Biochemist: A tryptophan stands out in this site on phage tail protein E, from Paracoccaceae. A 91-residue minibinder is set against it.

The target, possibly a single domain, reads: MAKMNTIQLADPLKTDSGKPITELEIMKPTSGALRGLQLAMLQAQDVNQLAKLLPRITRPALTSDQVWELDPADLAAIANRVSLFFMTRDQLAMIQIEHQPG

The starting binder reads: SLSKEEIRKMIDEYLEKLSKANLRIASKYFDGRMARRKEKIKEEGDDEEELLFETEEEYAKRKAKYMKKFRKRNKKKLEELKEELEEALLN

The predicted pose of the binder on its target:
Amino acid sequence: MAKMNTIQLADPLKTDSGKPITELEIMKPTSGALRGLQLAMLQAQDVNQLAKLLPRITRPALTSDQVWELDPADLAAIANRVSLFFMTRDQLAMIQIEHQPG
Amino acid sequence: SLSKEEIRKMIDEYLEKLSKANLRIASKYFDGRMARRKEKIKEEGDDEEELLFETEEEYAKRKAKYMKKFRKRNKKKLEELKEELEEALLN
């Protein structure tokens, strides 16, 4: 549970400050973070839509250039985490149908 | 409600779909990175200008090496994800 939102980068990102980014926290996307994006394409893991989303949901917040410098396995892991937020919501909704949230 | 067996089946099917999707992600990402790199070379001048003229065969060799590294790392990350999904959904 504590590790689901944090991804260790197999290939740390270099920064101008000299201290590389070795891990990213992936925040659960809010409806605001998804605004203007094509949800069906994000669910299909479209690279361009994902690259638009990541600056909005990463800690530290990545720039577009940094997104395109990620190791591909790190990018894929991030994409899988984002998809997991969608899958978990669907399954939780099935379990929580009896208990409608206020 | 879903049984534990149904949930395991859903996890396996999801991971199989992710495995295939991750190959497409890596392939598209390589192409996108190369396009951005070539655009930067045109803007800034001569750093690695030979990339602008690489053959399709040279491009494919570079991409194959990239994809080989990706597959090794991706397999490990997907195994980790499977364990996390099982912990979250079966317990």
């Amino acid at each position: 549970m504590a590790k689901m939102n944090t991804i260790q980068l197999a290939d740390p990102l270099k920064t101008d400050s000299g201290k590389p980014i070795t891990e990213l926290e992936i925040m659960k996307p809010t409806s605001g973070a998804l605004r203007g994006l094509q949800l069906a394409m994000l669910q299909a893991q479209d690279v361009n839509q994902l690259a638009k989303l990541l600056p909005r949901i990463t800690r530290p917040a990545l720039t577009s250039d940094q997104v395109w410098e990620l190791d591909p396995a790190d990018l894929a892991a991030i994409a899988n985490r984002v998809s997991l937020f969608f899958m978990t919501r669907d399954q939780l909704a099935m379990i929580q149908i009896e208990h409608q949230p206020g | 409600s879903l049984s534990k067996e149904e949930i395991r089946k859903m996890i396996d099917e999801y991971l199989e779909k992710l495995s295939k999707a991750n190959l497409r992600i890596a392939s598209k990402y390589f192409d996108g990175r190369m396009a951005r790199r070539k655009e930067k070379i045109k803007e800034e001048g001569d750093d690695e200008e030979e990339l602008l003229f690489e053959t399709e065969e040279e491009y494919a060799k570079r991409k194959a090496k990239y994809m080989k590294k990706f597959r090794k790392r991706n397999k490990k990350k997907l195994e980790e994800l499977k364990e996390e999904l099982e912990e979250a959904l079966l317990n």

Where do they meet?

Structural biologist: The binder's first helix runs past that tryptophan, target W68, and on to V47 and N80. Its second helix covers target P72 through L84. Every structure and binding effect here is computed, not measured. Each step is compared with the working design, the best so far.

Biochemist: Take L85W, in the binder's second helix, where leucine rests on target L84.

Structural biologist: The modelled interface deteriorates sharply. Tryptophan lies against target I95 instead, perhaps too bulky for leucine's place.

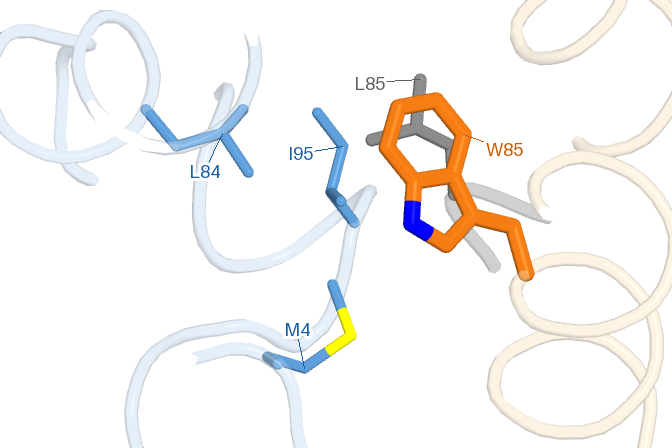
L85W near target L84 and I95, with the old side chain gray, the new one orange and target residues blue. Here and below, any dashes link polar atoms that lie close in one sampled model; some don't hold up in repeat predictions, and the text doesn't count them.

Biochemist: And Y29V? This first-helix tyrosine touches target V47, W68, L70, P72 and L75, and hydrogen-bonds to the backbone of V67, W68 and L70.

Structural biologist: That is a poorer predicted binder. Valine retains only target V47 and is probably too short to cover the hydrophobic patch.

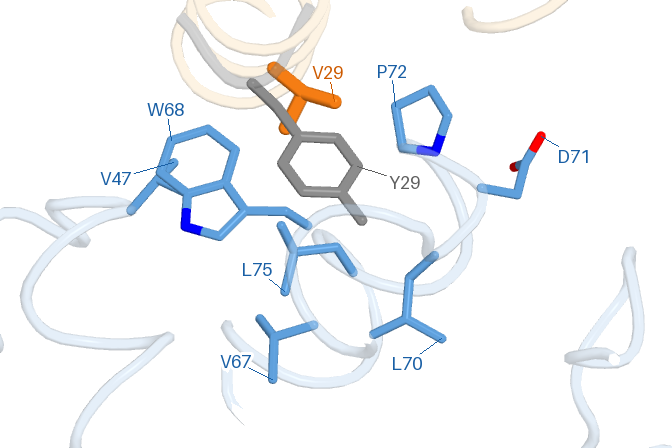
Y29V with target V47, W68, P72 and L75.

Biochemist: K77L changes a second-helix lysine that touches target A77, pairs with D74 and hydrogen-bonds to Q8's backbone.

Structural biologist: The modelled interface deteriorates. Leucine meets target A76 and A77 but makes no polar bonds, and may sit badly beside the charged D74.

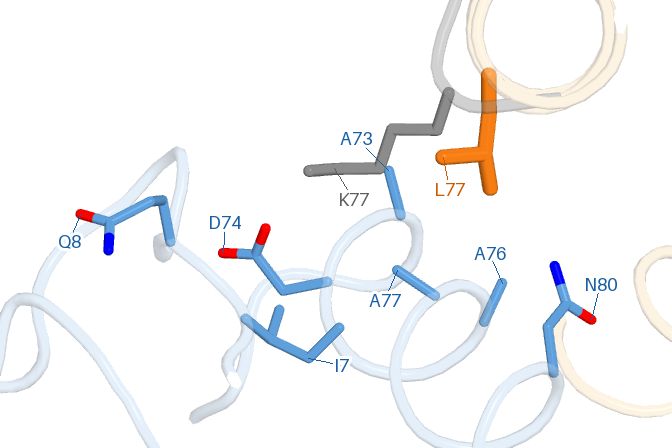
K77L with target Q8, D74, A76 and A77.

Biochemist: What about I25K, where the first helix presses against target Q45 and V47?

Structural biologist: It is a far poorer predicted binder, with no reliable placement on the target. Burying a charge here is probably costly.

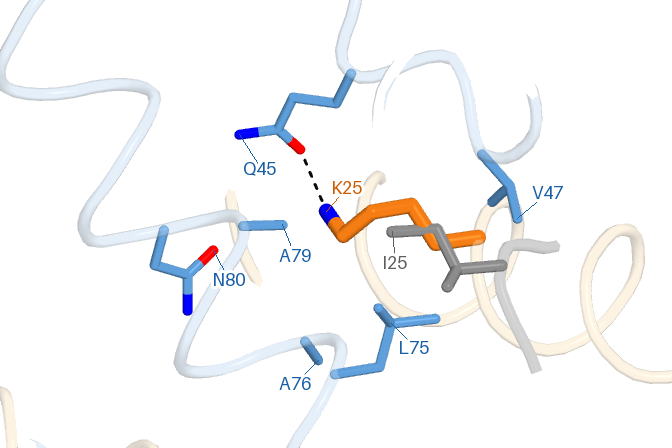
I25K with target Q45, V47 and L75.

Biochemist: F70K replaces a second-helix ring lying over target P72, A73 and A76.

Structural biologist: The modelled interface deteriorates severely, leaving the binding mode uncertain. Proline and alanines offer a flat nonpolar surface, which likely suits a ring better than a charge.

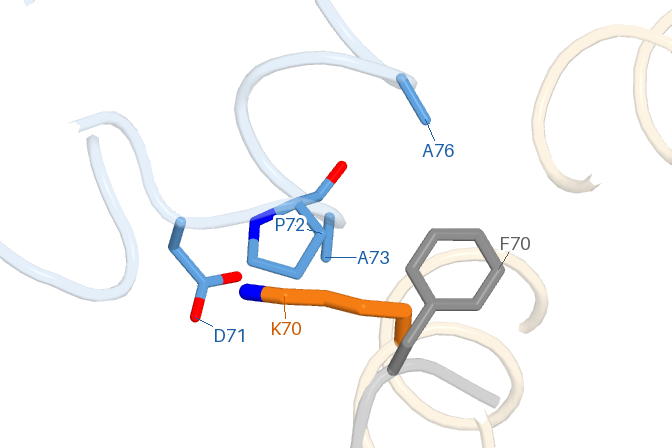
F70K laid onto the earlier design's pose, with target P72, A73 and A76.

Biochemist: How does K28I fare? That first-helix lysine only grazes target V47.

Structural biologist: It makes a poorer predicted binder. Isoleucine does settle against target V47, so the contacts don't explain the loss.

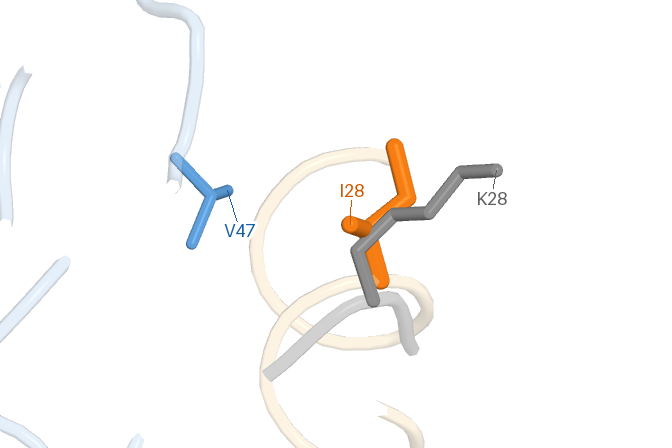
K28I beside target V47.

Biochemist: Consider K77N/L89F. Binder K77 has its links to target Q8, D74 and A77, while L89, near the second helix's end, has no lasting partner.

Structural biologist: Predicted binding is essentially unchanged, so neither mutation is kept. Asparagine hydrogen-bonds to target A73's backbone, and phenylalanine reaches I95. The lost salt bridge may be dispensable, or compensated.

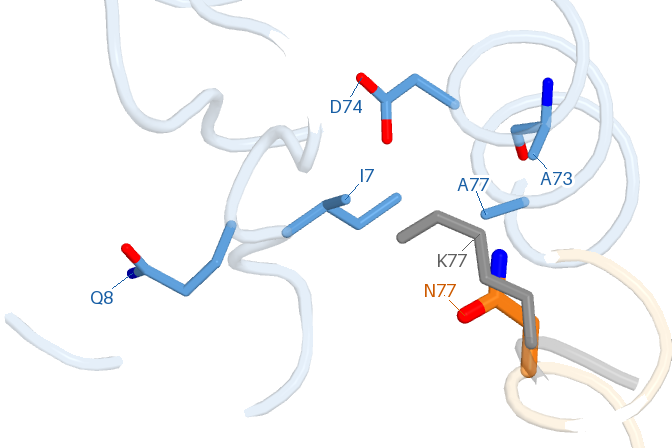
K77N with target Q8, A73 and D74.

Biochemist: R24K/K28Q changes first-helix residues that brush target A44 and V47, respectively.

Structural biologist: The modelled interface improves, and both mutations enter the working design. Binder K24 has no steady contact, while Q28 lies against target V47 and hydrogen-bonds to its backbone. That bond could help, but the pair's effects can't be separated.

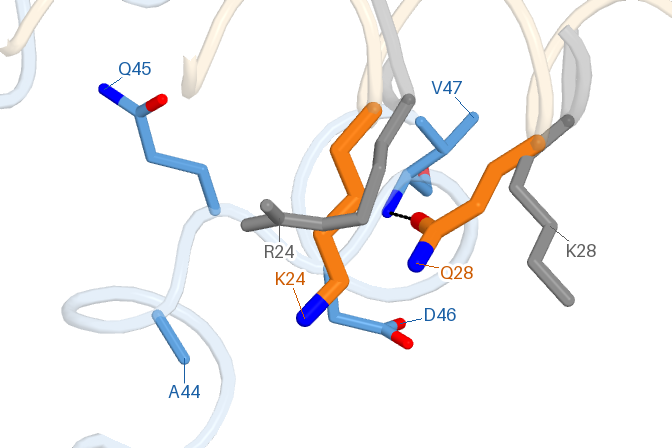
R24K/K28Q with target A44, D46 and V47.

Biochemist: Then Q28L/Y29T, at that glutamine on target V47 and the tyrosine spanning V47, W68, P72 and L75?

Structural biologist: A poorer predicted binder results. Leucine hardly reaches target V47, and threonine touches only P72. Both positions lose their hydrogen bonds and much of their packing, so either could be responsible.

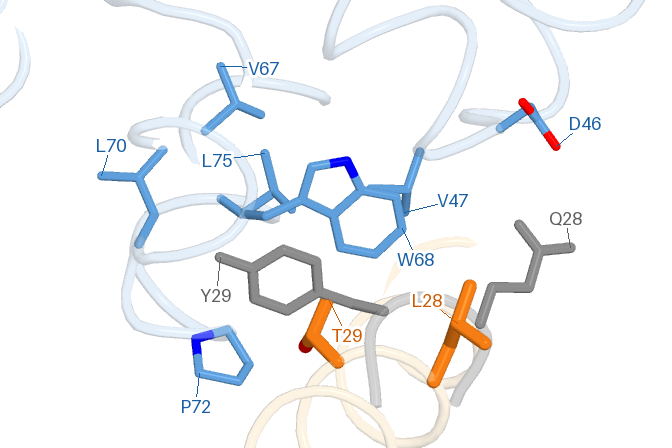
Q28L/Y29T with target V47, W68 and P72.

Biochemist: Y14F/L85Y involves both helices. Binder Y14 leans on target L84, and L85 now just skims M4.

Structural biologist: The modelled interface deteriorates greatly. The binder shifts, and neither new ring finds a stable partner. Bulk at 85 may again be the trouble, though the missing hydroxyl at 14 could matter too.

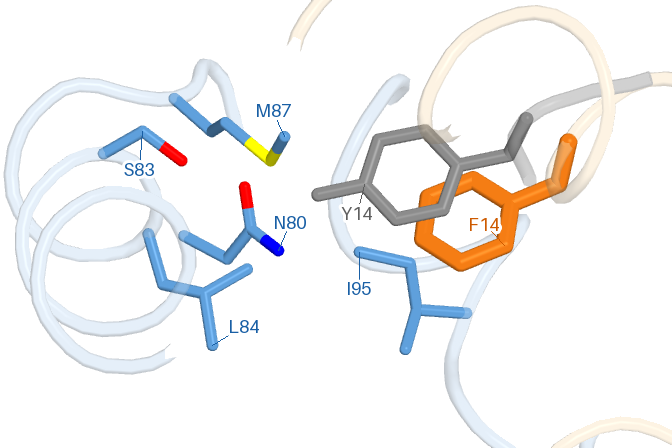
Y14F with target S83, L84 and M87.

Biochemist: What does I25L do? The isoleucine currently contacts target Q45, V47 and L75.

Structural biologist: It gives a better predicted binder and is carried forward. Leucine touches target V47, L50, L75 and A76. Branching farther from the backbone probably fits this hydrophobic hollow better, and leucine also favors helices.

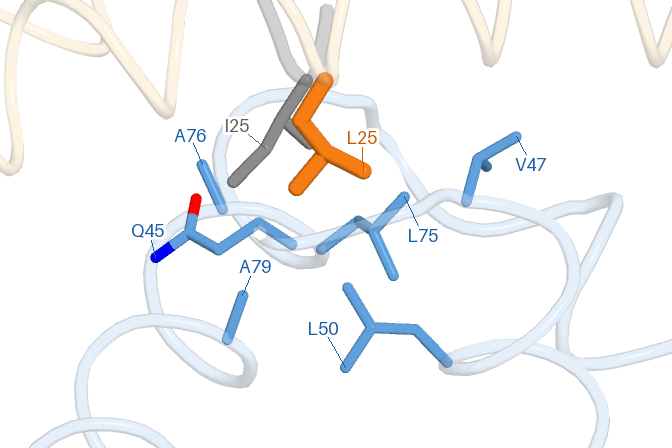
I25L with target V47, L50, L75 and A76.

Biochemist: N22H alters a first-helix asparagine that sits on target A76 and hydrogen-bonds to N80.

Structural biologist: This is a much poorer predicted binder, although histidine keeps both contacts. Binder Y14 loses target S83 and L84, and binder L25 loses L50, suggesting that the larger ring disturbs how the helix sits.

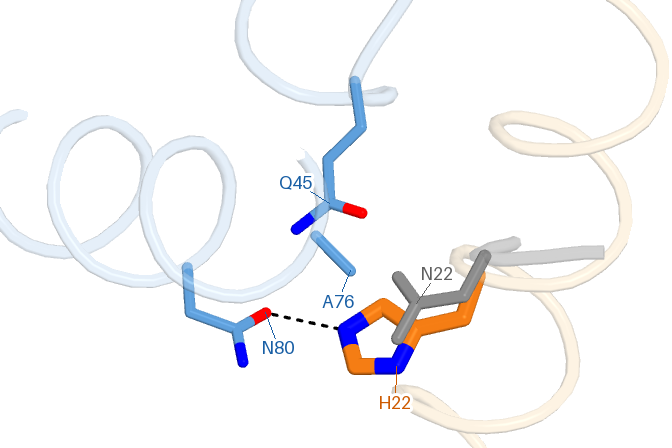
N22H with target Q45, A76 and N80.

Biochemist: And L25K/Y29E? The leucine occupies the hollow by target L50 and L75, and the tyrosine covers the patch by W68 and P72.

Structural biologist: The modelled interface deteriorates drastically, and no dependable arrangement emerges. Both charges would face nonpolar surface. Lysine at 25 was damaging alone, so glutamate's share is unknown.

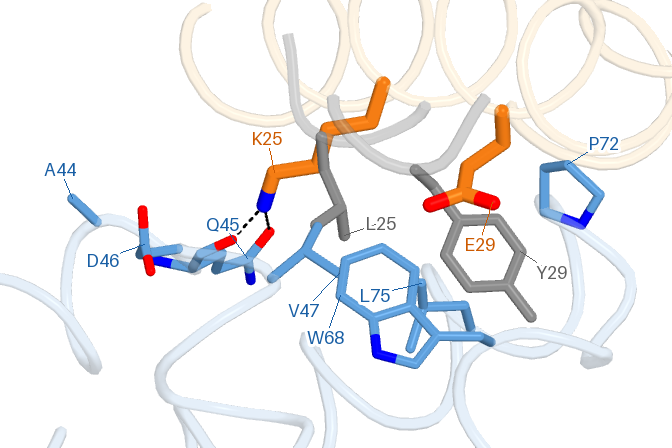
L25K/Y29E with target V47, W68, P72 and L75.

Biochemist: What of L89F alone, where the leucine still has no regular partner?

Structural biologist: The modelled interface is about as good as before, and the mutation is left out. Phenylalanine again reaches target I95, but this peripheral contact seems to add little.

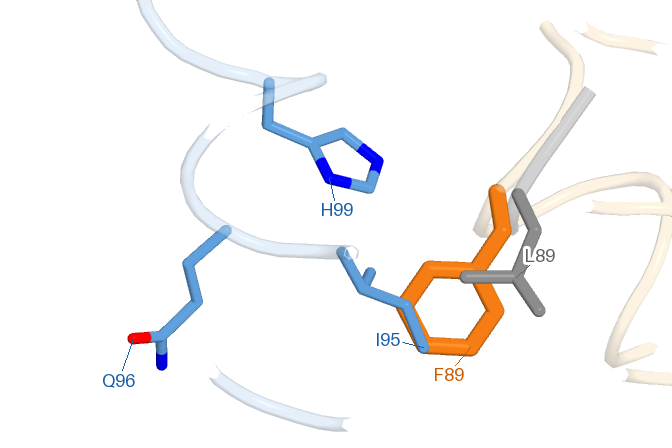
L89F with target I95 and H99.

Biochemist: Y29W exchanges the ring that spans target V47 to P72 and bonds to the backbone around W68.

Structural biologist: That yields a poorer predicted binder. Tryptophan packs broadly, but of those backbone bonds keeps only the one to target L70. Binder Q28 also loses its bond to target V47, so the ring may crowd the site.

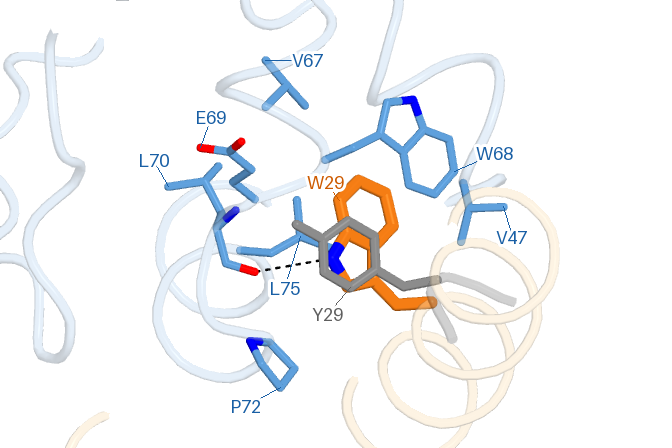
Y29W with target V47, W68, L70 and P72.

Biochemist: And Y29L, at the same tyrosine with the same packing and backbone bonds?

Structural biologist: The modelled interface improves, and leucine joins the working design. It touches target W68, P72 and L75 without any hydrogen bond. Binder N22 gains a bond to target Q45, and binder Q28 one to D46, although binder L25 loses target V47 and L50. Leucine plausibly reaches farther than valine or threonine while letting the helix settle better than the rings do.

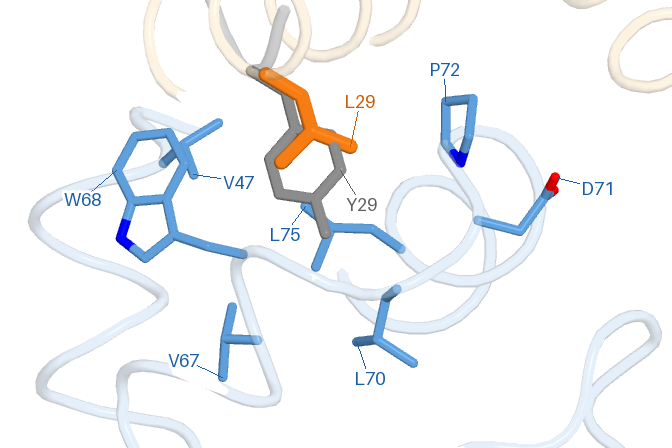
Y29L with target W68, P72 and L75.

Biochemist: I7F/L81V changes a first-helix isoleucine on target I95 and a second-helix leucine lightly touching N80, R81 and L84.

Structural biologist: It is a poorer predicted binder. Phenylalanine holds no steady contact, and valine only grazes target N80 and L84. Lost packing on target I95 may contribute, but neither mutation is seen alone.

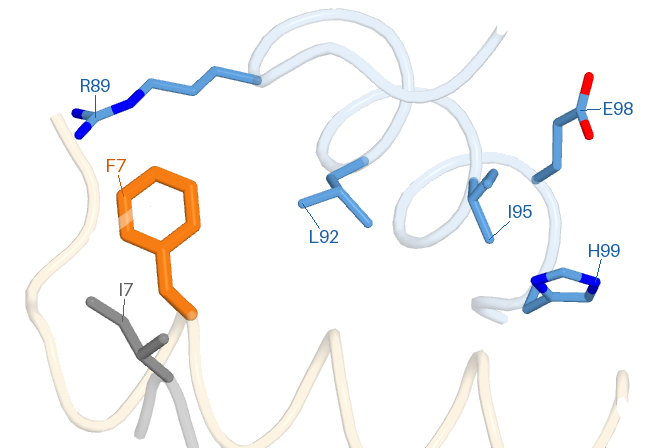
I7F with target L92, I95 and E98.

Biochemist: Which design comes out best overall?

Structural biologist: The one carrying R24K/I25L/K28Q/Y29L. It is a far better predicted binder than the start, with a confidently modelled interface.

Its sequence is: SLSKEEIRKMIDEYLEKLSKANLKLASQLFDGRMARRKEKIKEEGDDEEELLFETEEEYAKRKAKYMKKFRKRNKKKLEELKEELEEALLN

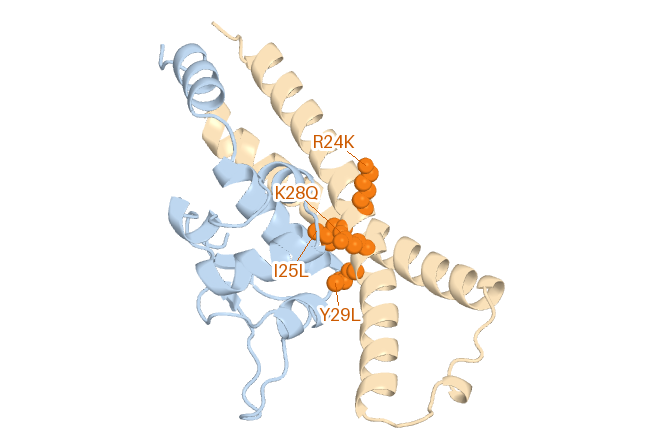
The final complex, with the target pale blue, the binder pale orange and side chains that differ from the start as orange spheres.

Biochemist: So what does this target want from a binder?

Structural biologist: The predictions favor a nonpolar core: leucine at binder 25 against target L75 and A76, leucine at 29 against W68, P72 and L75, and phenylalanine at 70 over P72, A73 and A76.

Around that core they favor polar residues: a compact asparagine at 22 for target Q45 and N80, probably glutamine at 28 for D46 and V47, and lysine or perhaps asparagine at 77. Binder Y14 rests on target L84 and M87. Binder R36, R73 and E84 form salt bridges with target D65, D71 and R81, though no step probes them.

The predictions argue against lysine at 25 or 70, short side chains or tryptophan at 29, histidine at 22, large rings at 85, and hydrophobic swaps at 28 or 77. At 29 especially, fit appears to matter more than keeping every hydrogen bond.